# Nanobody edits at a strand and loop surface of a SnoaL-like protein

The target is a SnoaL-like domain-containing protein from Chloroflexota, and the sequence shown may be one domain of it. The binding site comprises several strands, a connecting loop and the C-terminal tail. All structures and binding outcomes here are computed predictions, not experimental measurements.

Target: MLTELWESDPFTERRVGLIDTLDTAYRWEKGDTFVDGRGVDGRDRAHDRFRVISVEVRIGDEGLSRTILALRLDS

Starting nanobody: QVQLQESGGGLVQPGGSLRLSCAASGFGNRRPNMGWFRQAPGKEREFVAASLGNGRLTNYADSVKGRFTISTDNAKNTVYLQMNSLNSGDTAVYYCAAVVVDIDPDGGFSETLYWGQGTQVTVSS

Numbering is sequential along each chain and follows no antibody scheme. Initially, binder F37, F47, A50, L52, A97, V99 and L113 surround target F11. CDR2 lies against target E7, D9 and V16, while CDR3 reaches target L71 and the tail. Each design is made from and compared with the best so far, called the reference.

## Design 1: E111->K

The complex bearing E111->K is predicted to be tighter than the starting one. In CDR3, E111 touches target L71 but places a negative charge near target E13. Lysine instead forms a salt bridge with E13, rests against target P10 and hydrogen bonds to its backbone. Turning repulsion into attraction probably outweighs the packing lost here and at binder F109 and L113. This design becomes the reference.

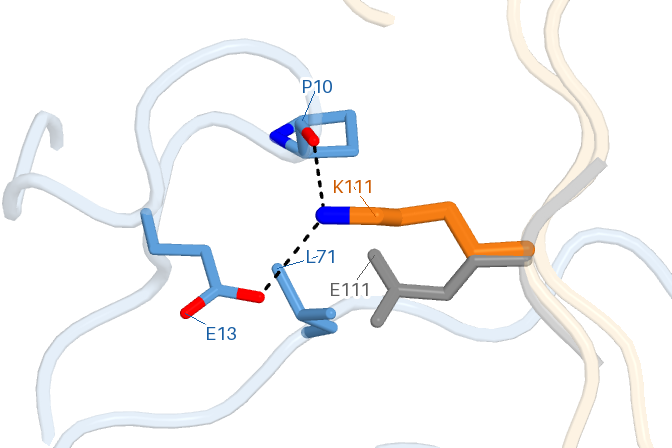
E111->K with target P10, E13 and L71, showing the old side chain in gray, the new in orange and target residues in blue. Each close-up shows one of several predicted models, with close polar atoms joined by dashes; the text counts only contacts that most of the models share.

## Design 2: R30->H, N59->S, K111->R

With R30->H, N59->S and K111->R, the binder is expected to bind less strongly. In CDR1, H30 loses the hydrogen bond to the backbone of target D74. In CDR2, the shorter S59 still bonds to target D9 but no longer reaches V16. R111 keeps the bond to target P10 yet lacks the E13 salt bridge, despite its positive charge. Any of these losses could be responsible, and the reference stands.

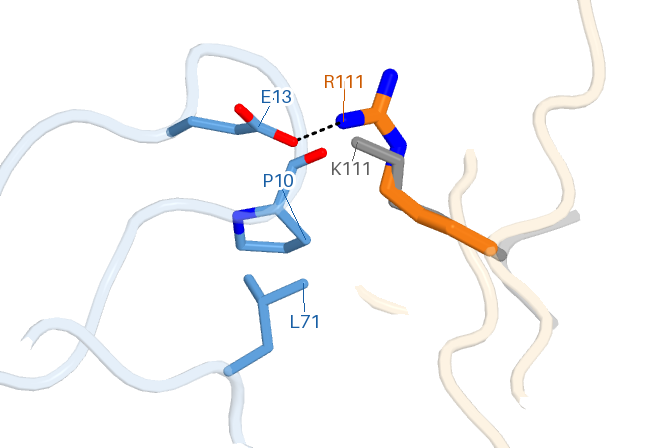
K111->R with target P10, E13 and L71.

## Design 3: L52->I

L52->I seems inconsequential for predicted binding and is not kept. Both isomers contact target D9 and P10 from CDR2. Isoleucine adds target V16, while binder V101 loses contact with P10, suggesting an even exchange of nonpolar packing.

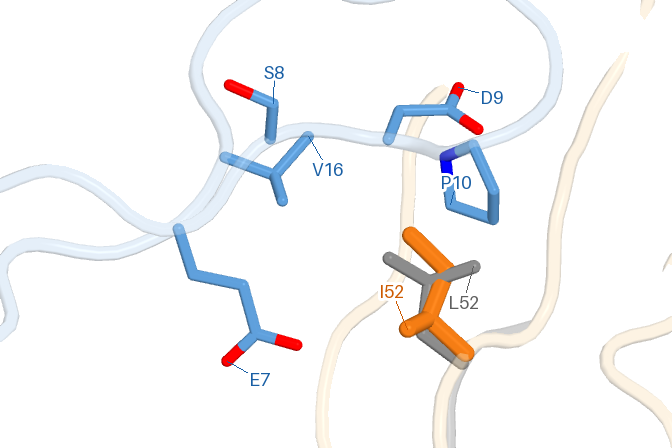
L52->I with target E7, S8, D9, P10 and V16.

## Design 4: G53->N

Judged against the reference, the G53->N variant's modelled hold is neither firmer nor looser. Glycine at this CDR2 position has no stable contact, whereas asparagine lies against target R72. Binder L52 gains packing, and R56 loses both its salt bridge to target E7 and its unfavorable proximity to R72. Binder N33 also loses a hydrogen bond to target D74. These shifts may cancel, and the reference is unchanged.

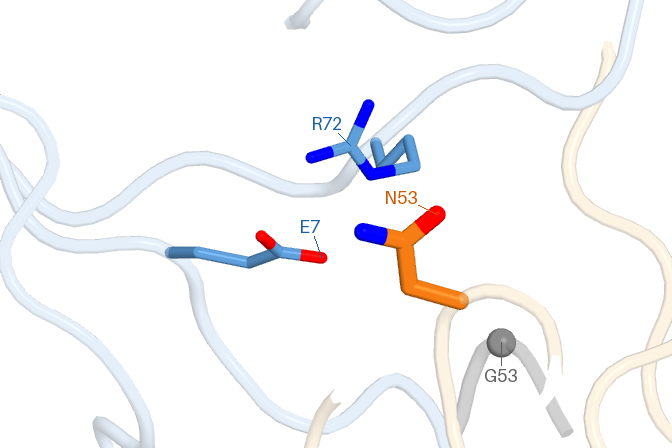
G53->N with target E7 and R72.

## Design 5: D102->T

The complex bearing D102->T is predicted to be about as tight as the reference. In CDR3, D102 hydrogen bonds to target S75, while threonine only grazes target L73 and D74. That bond apparently contributes little, as is common where water can replace a polar partner. The edit is not retained.

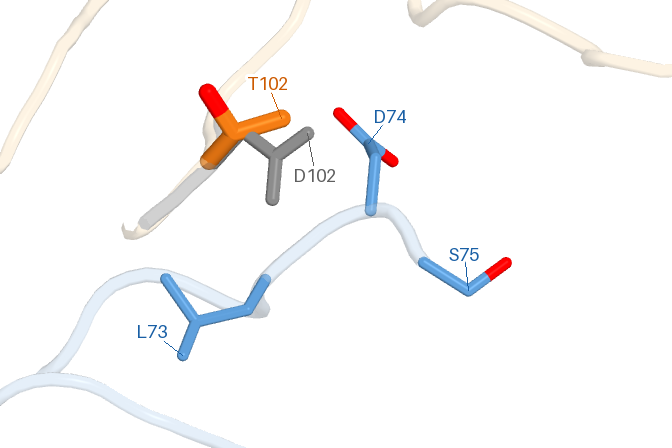
D102->T with target L73, D74 and S75.

## Design 6: G35->N, L57->P, V101->R

Edited by G35->N, L57->P and V101->R, the binder is expected to bind far less strongly. It cannot be placed reliably on the target, so only the old contacts offer clues. G35 in CDR1 borders target F11, L57 in CDR2 covers target E7, V16 and G17, and V101 in CDR3 meets target P10, L71 and L73. Asparagine could crowd F11, proline could distort CDR2, and arginine could bury a charge among nonpolar groups. All three are discarded.

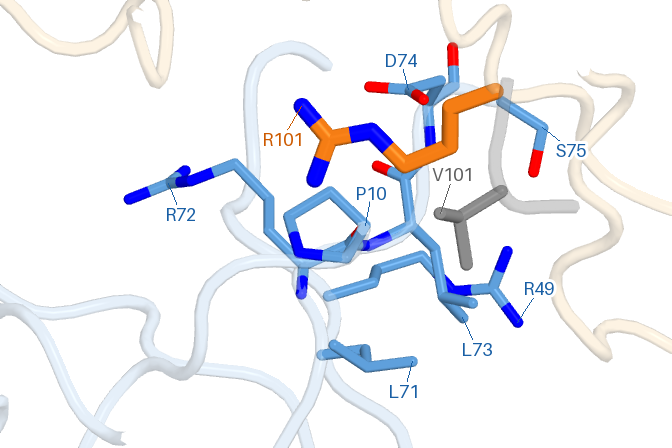
V101->R, with the variant superimposed on the reference pose, near target P10, R49 and L71 through S75.

## Design 7: N33->T, G53->N, F109->L

Together, N33->T, G53->N and F109->L appear favorable to predicted binding. In CDR1, T33 gives up the hydrogen bond to target D74 but touches F11 as well as P10, nonpolar rings that suit its methyl group. N53 lies against target R72 and now hydrogen bonds to it, while binder R56 leaves target E7 and R72. In CDR3, L109 keeps target R51 and releases L71. New hydrogen bonds also join binder N59 to target T12 and the binder G107 backbone to R51.

G53->N alone makes no clear difference, so the gain presumably needs at least one of the other edits. All three join K111 in the new reference.

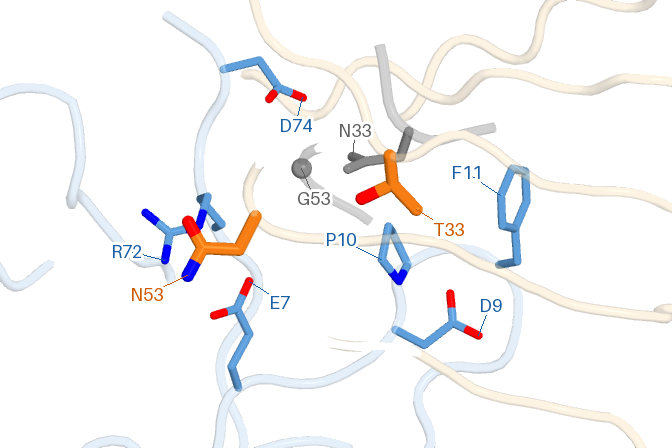
N33->T and G53->N with target E7, D9, P10, F11, R72 and D74.

## Design 8: R31->S, G35->R, G107->Y

Against the reference, the computed hold of the R31->S, G35->R and G107->Y variant is far looser. The binder adopts a different pose. S31 in CDR1 skims target D23, R35 forms a salt bridge with target D20 and bonds to the T21 backbone, and Y107 meets target V35 and H47 instead of R51. Arginine may be too large for the space beside target F11, although its effect is not isolated. The reference stands.

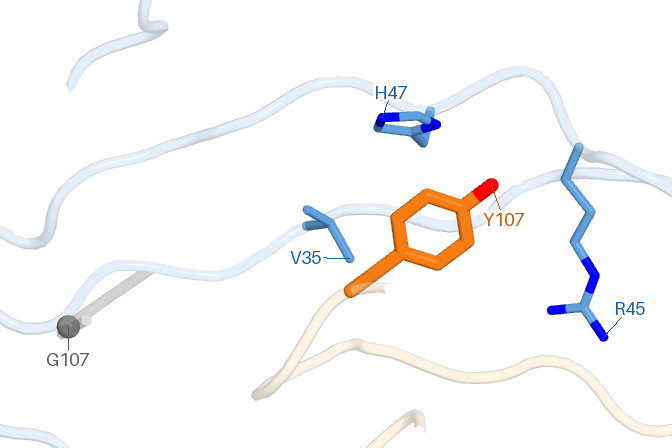
G107->Y with target V35, R45 and H47, with the old binder superimposed on the new pose.

## Design 9: L52->R

The complex bearing L52->R is predicted to be looser than the reference. Leucine fits against target E7, D9, P10 and V16. Arginine trades this packing for salt bridges with target E7 and D74, and comes up against the like-charged target R72. The new ion pairs apparently cannot repay the lost packing and added repulsion, so L52 stays.

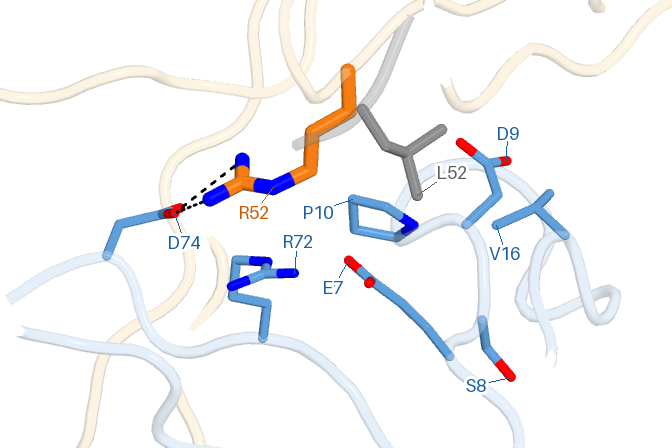
L52->R with target E7, D9, P10, V16, R72 and D74.

## Design 10: N59->Y, A97->D, V100->I

With N59->Y, A97->D and V100->I, the binder is expected to bind much less strongly. Y59 exchanges hydrogen bonds to target D9 and T12 for one to R14. In CDR3, I100 loses a marginal contact with target D74, and D97 puts a carboxylate where alanine meets target F11. Burying that charge is plausibly costly, though the lost N59 bonds may also matter. None is kept.

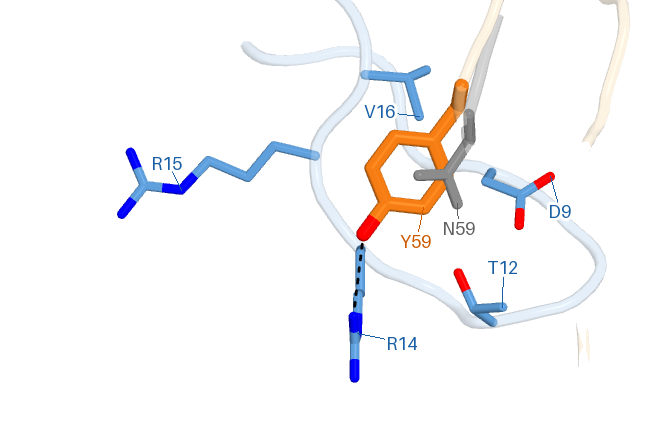
N59->Y with target D9, T12, R14, R15 and V16.

## Design 11: V101->F

Placed in the reference, V101->F seems unfavorable to predicted binding. Phenylalanine retains target P10 and L71 and adds L73, but the backbone-to-backbone hydrogen bond with target D74 disappears. Binder L52, L57 and D102 also lose contacts. The larger ring may disturb the alignment with the tail, at a cost that gains such as a salt bridge from binder R30 to D74 do not cover. V101 stays.

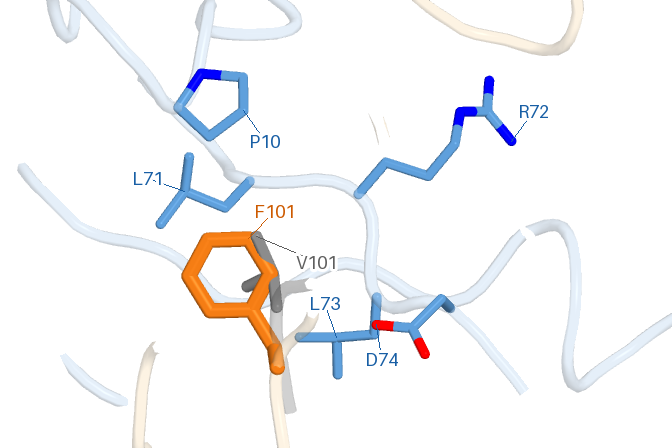
V101->F with target P10 and L71 through D74.

## Design 12: L57->K, G108->Q, K111->L

Relative to the reference, the L57->K, G108->Q and K111->L variant has a looser modelled hold. K57 keeps target V16 and G17 and forms a salt bridge with E7, but approaches the positive R72. Like glycine, Q108 in CDR3 only brushes target R51. L111 touches target L71 but cannot make lysine's bonds to P10 and E13. That loss is a plausible cause given design 1, though not an isolated one. The edits are dropped.

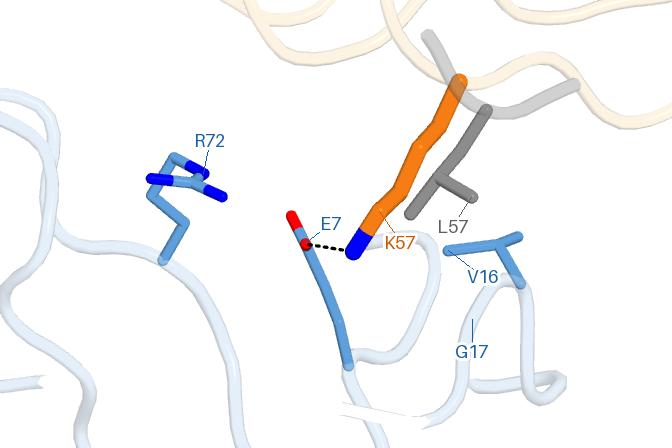
L57->K with target E7, V16, G17 and R72.

## Design 13: G107->D

The complex bearing G107->D is predicted to bind much like the reference. Aspartate preserves the backbone hydrogen bond to target R51 and adds a salt bridge with it. The cost of removing water from the charges may offset their attraction. G107 is retained.

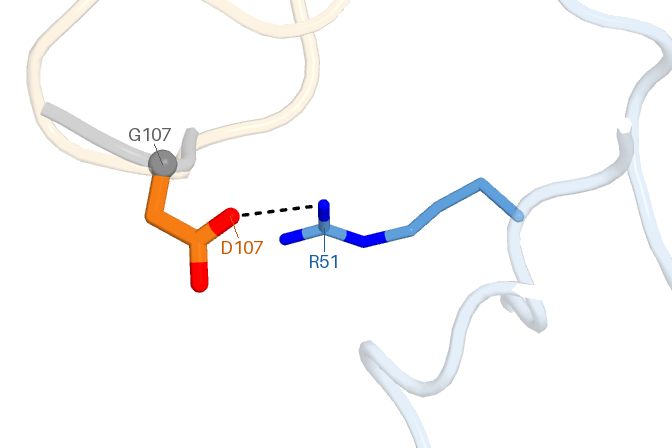
G107->D with target R51.

## Design 14: R31->Q

After R31->Q, the binder is expected to bind about as strongly. Either side chain makes only glancing contact with target D74, suggesting that charge matters little at this peripheral CDR1 position. The reference is unchanged.

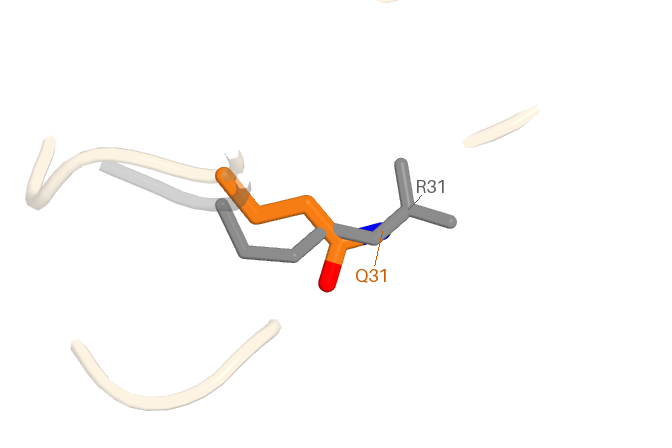
R31->Q, with no target residue near enough to be drawn.

## Design 15: P32->F, G35->S, G107->L

The combination of P32->F, G35->S and G107->L appears unfavorable to predicted binding. Position 32 in CDR1 remains at the fringe of target D74. S35 meets target F11 while binder A50 loses it, and L107 forfeits the backbone bond to target R51. Binder L52 and V101 also shed packing. Crowding around F11 or a shifted CDR3 could explain the decline, and none of the edits is kept.

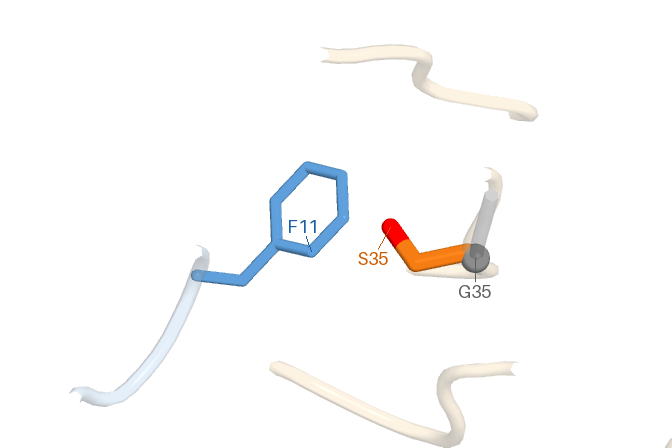
G35->S with target F11.

## Design 16: D102->S

Compared with the reference, the D102->S variant's computed hold is about the same. Serine loses the hydrogen bond to target S75 and scarcely reaches L73. As with threonine, the bond seems dispensable. The reference stands.

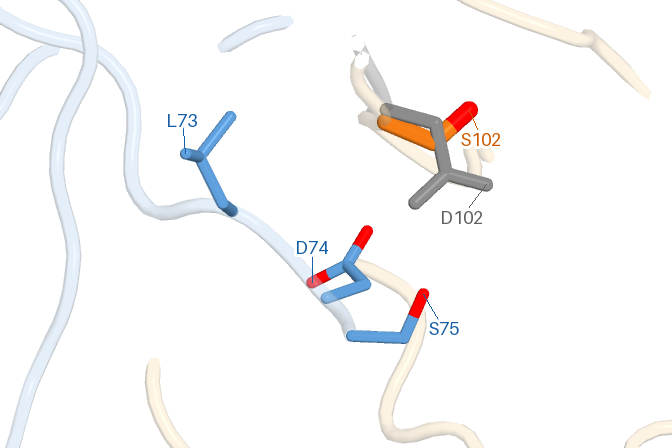
D102->S with target L73, D74 and S75.

## Design 17: R31->L, V100->L, D102->N

The complex bearing R31->L, V100->L and D102->N is predicted to be about as tight as the reference. L31 remains peripheral, L100 makes fuller contact with target D74, and N102 preserves the bond to target S75 without a charge. Leucine against a charged aspartate probably offers little benefit. The edits are not carried forward.

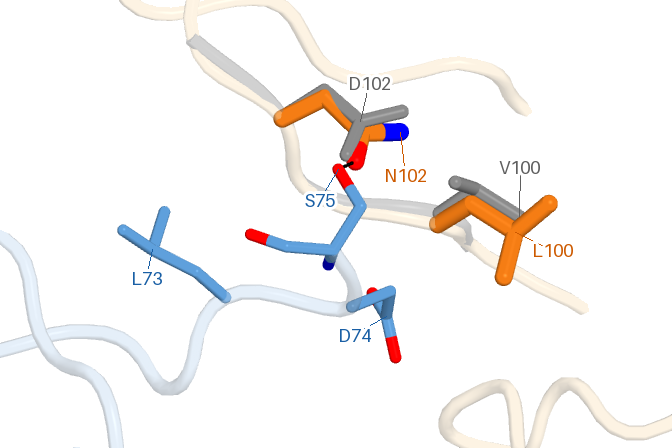
D102->N and V100->L with target L73, D74 and S75.

## What the predictions favor

The best overall is design 7, which carries N33->T, G53->N, F109->L and E111->K. Its interface is confidently modelled, and its predicted binding is far better than that of the starting nanobody.

Final nanobody: QVQLQESGGGLVQPGGSLRLSCAASGFGNRRPTMGWFRQAPGKEREFVAASLNNGRLTNYADSVKGRFTISTDNAKNTVYLQMNSLNSGDTAVYYCAAVVVDIDPDGGLSKTLYWGQGTQVTVSS

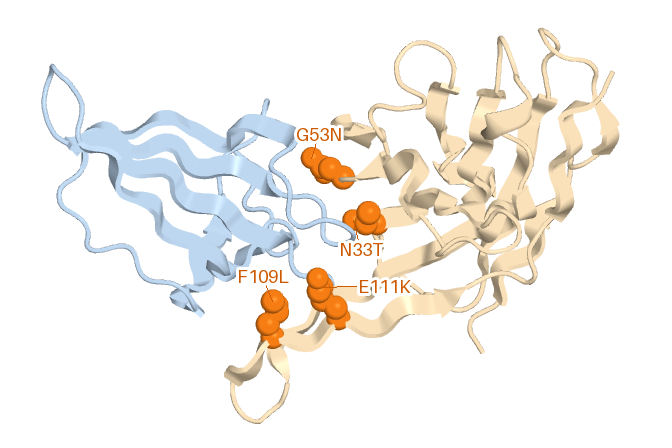
The final complex, with the target in pale blue, the binder in pale orange and side chains that differ from the start as orange spheres.

The predictions favor an uncharged, mostly nonpolar cradle for target P10 and F11, built from binder T33, F37, F47, A50, A97 and V99. In CDR2, they favor an aliphatic side chain at 52, with L57 supplying packing and the amides of N53 and N59 bonding to target R72, D9 and T12. In CDR3, they favor a compact valine at 101, whose backbone pairs with target D74, and lysine at 111 opposite target E13. Binder positions 31 and 102 tolerate several side chains, and 107 accepts aspartate, which keeps the backbone bond to target R51.

The predictions argue against arginine at binder position 52, phenylalanine at 101 and glutamate at 111. Replacing G35 or placing a charge at 97 also looks risky, although that evidence comes only from combined edits. An added salt bridge is not enough by itself: the one that accompanies a predicted gain also removes a repulsion.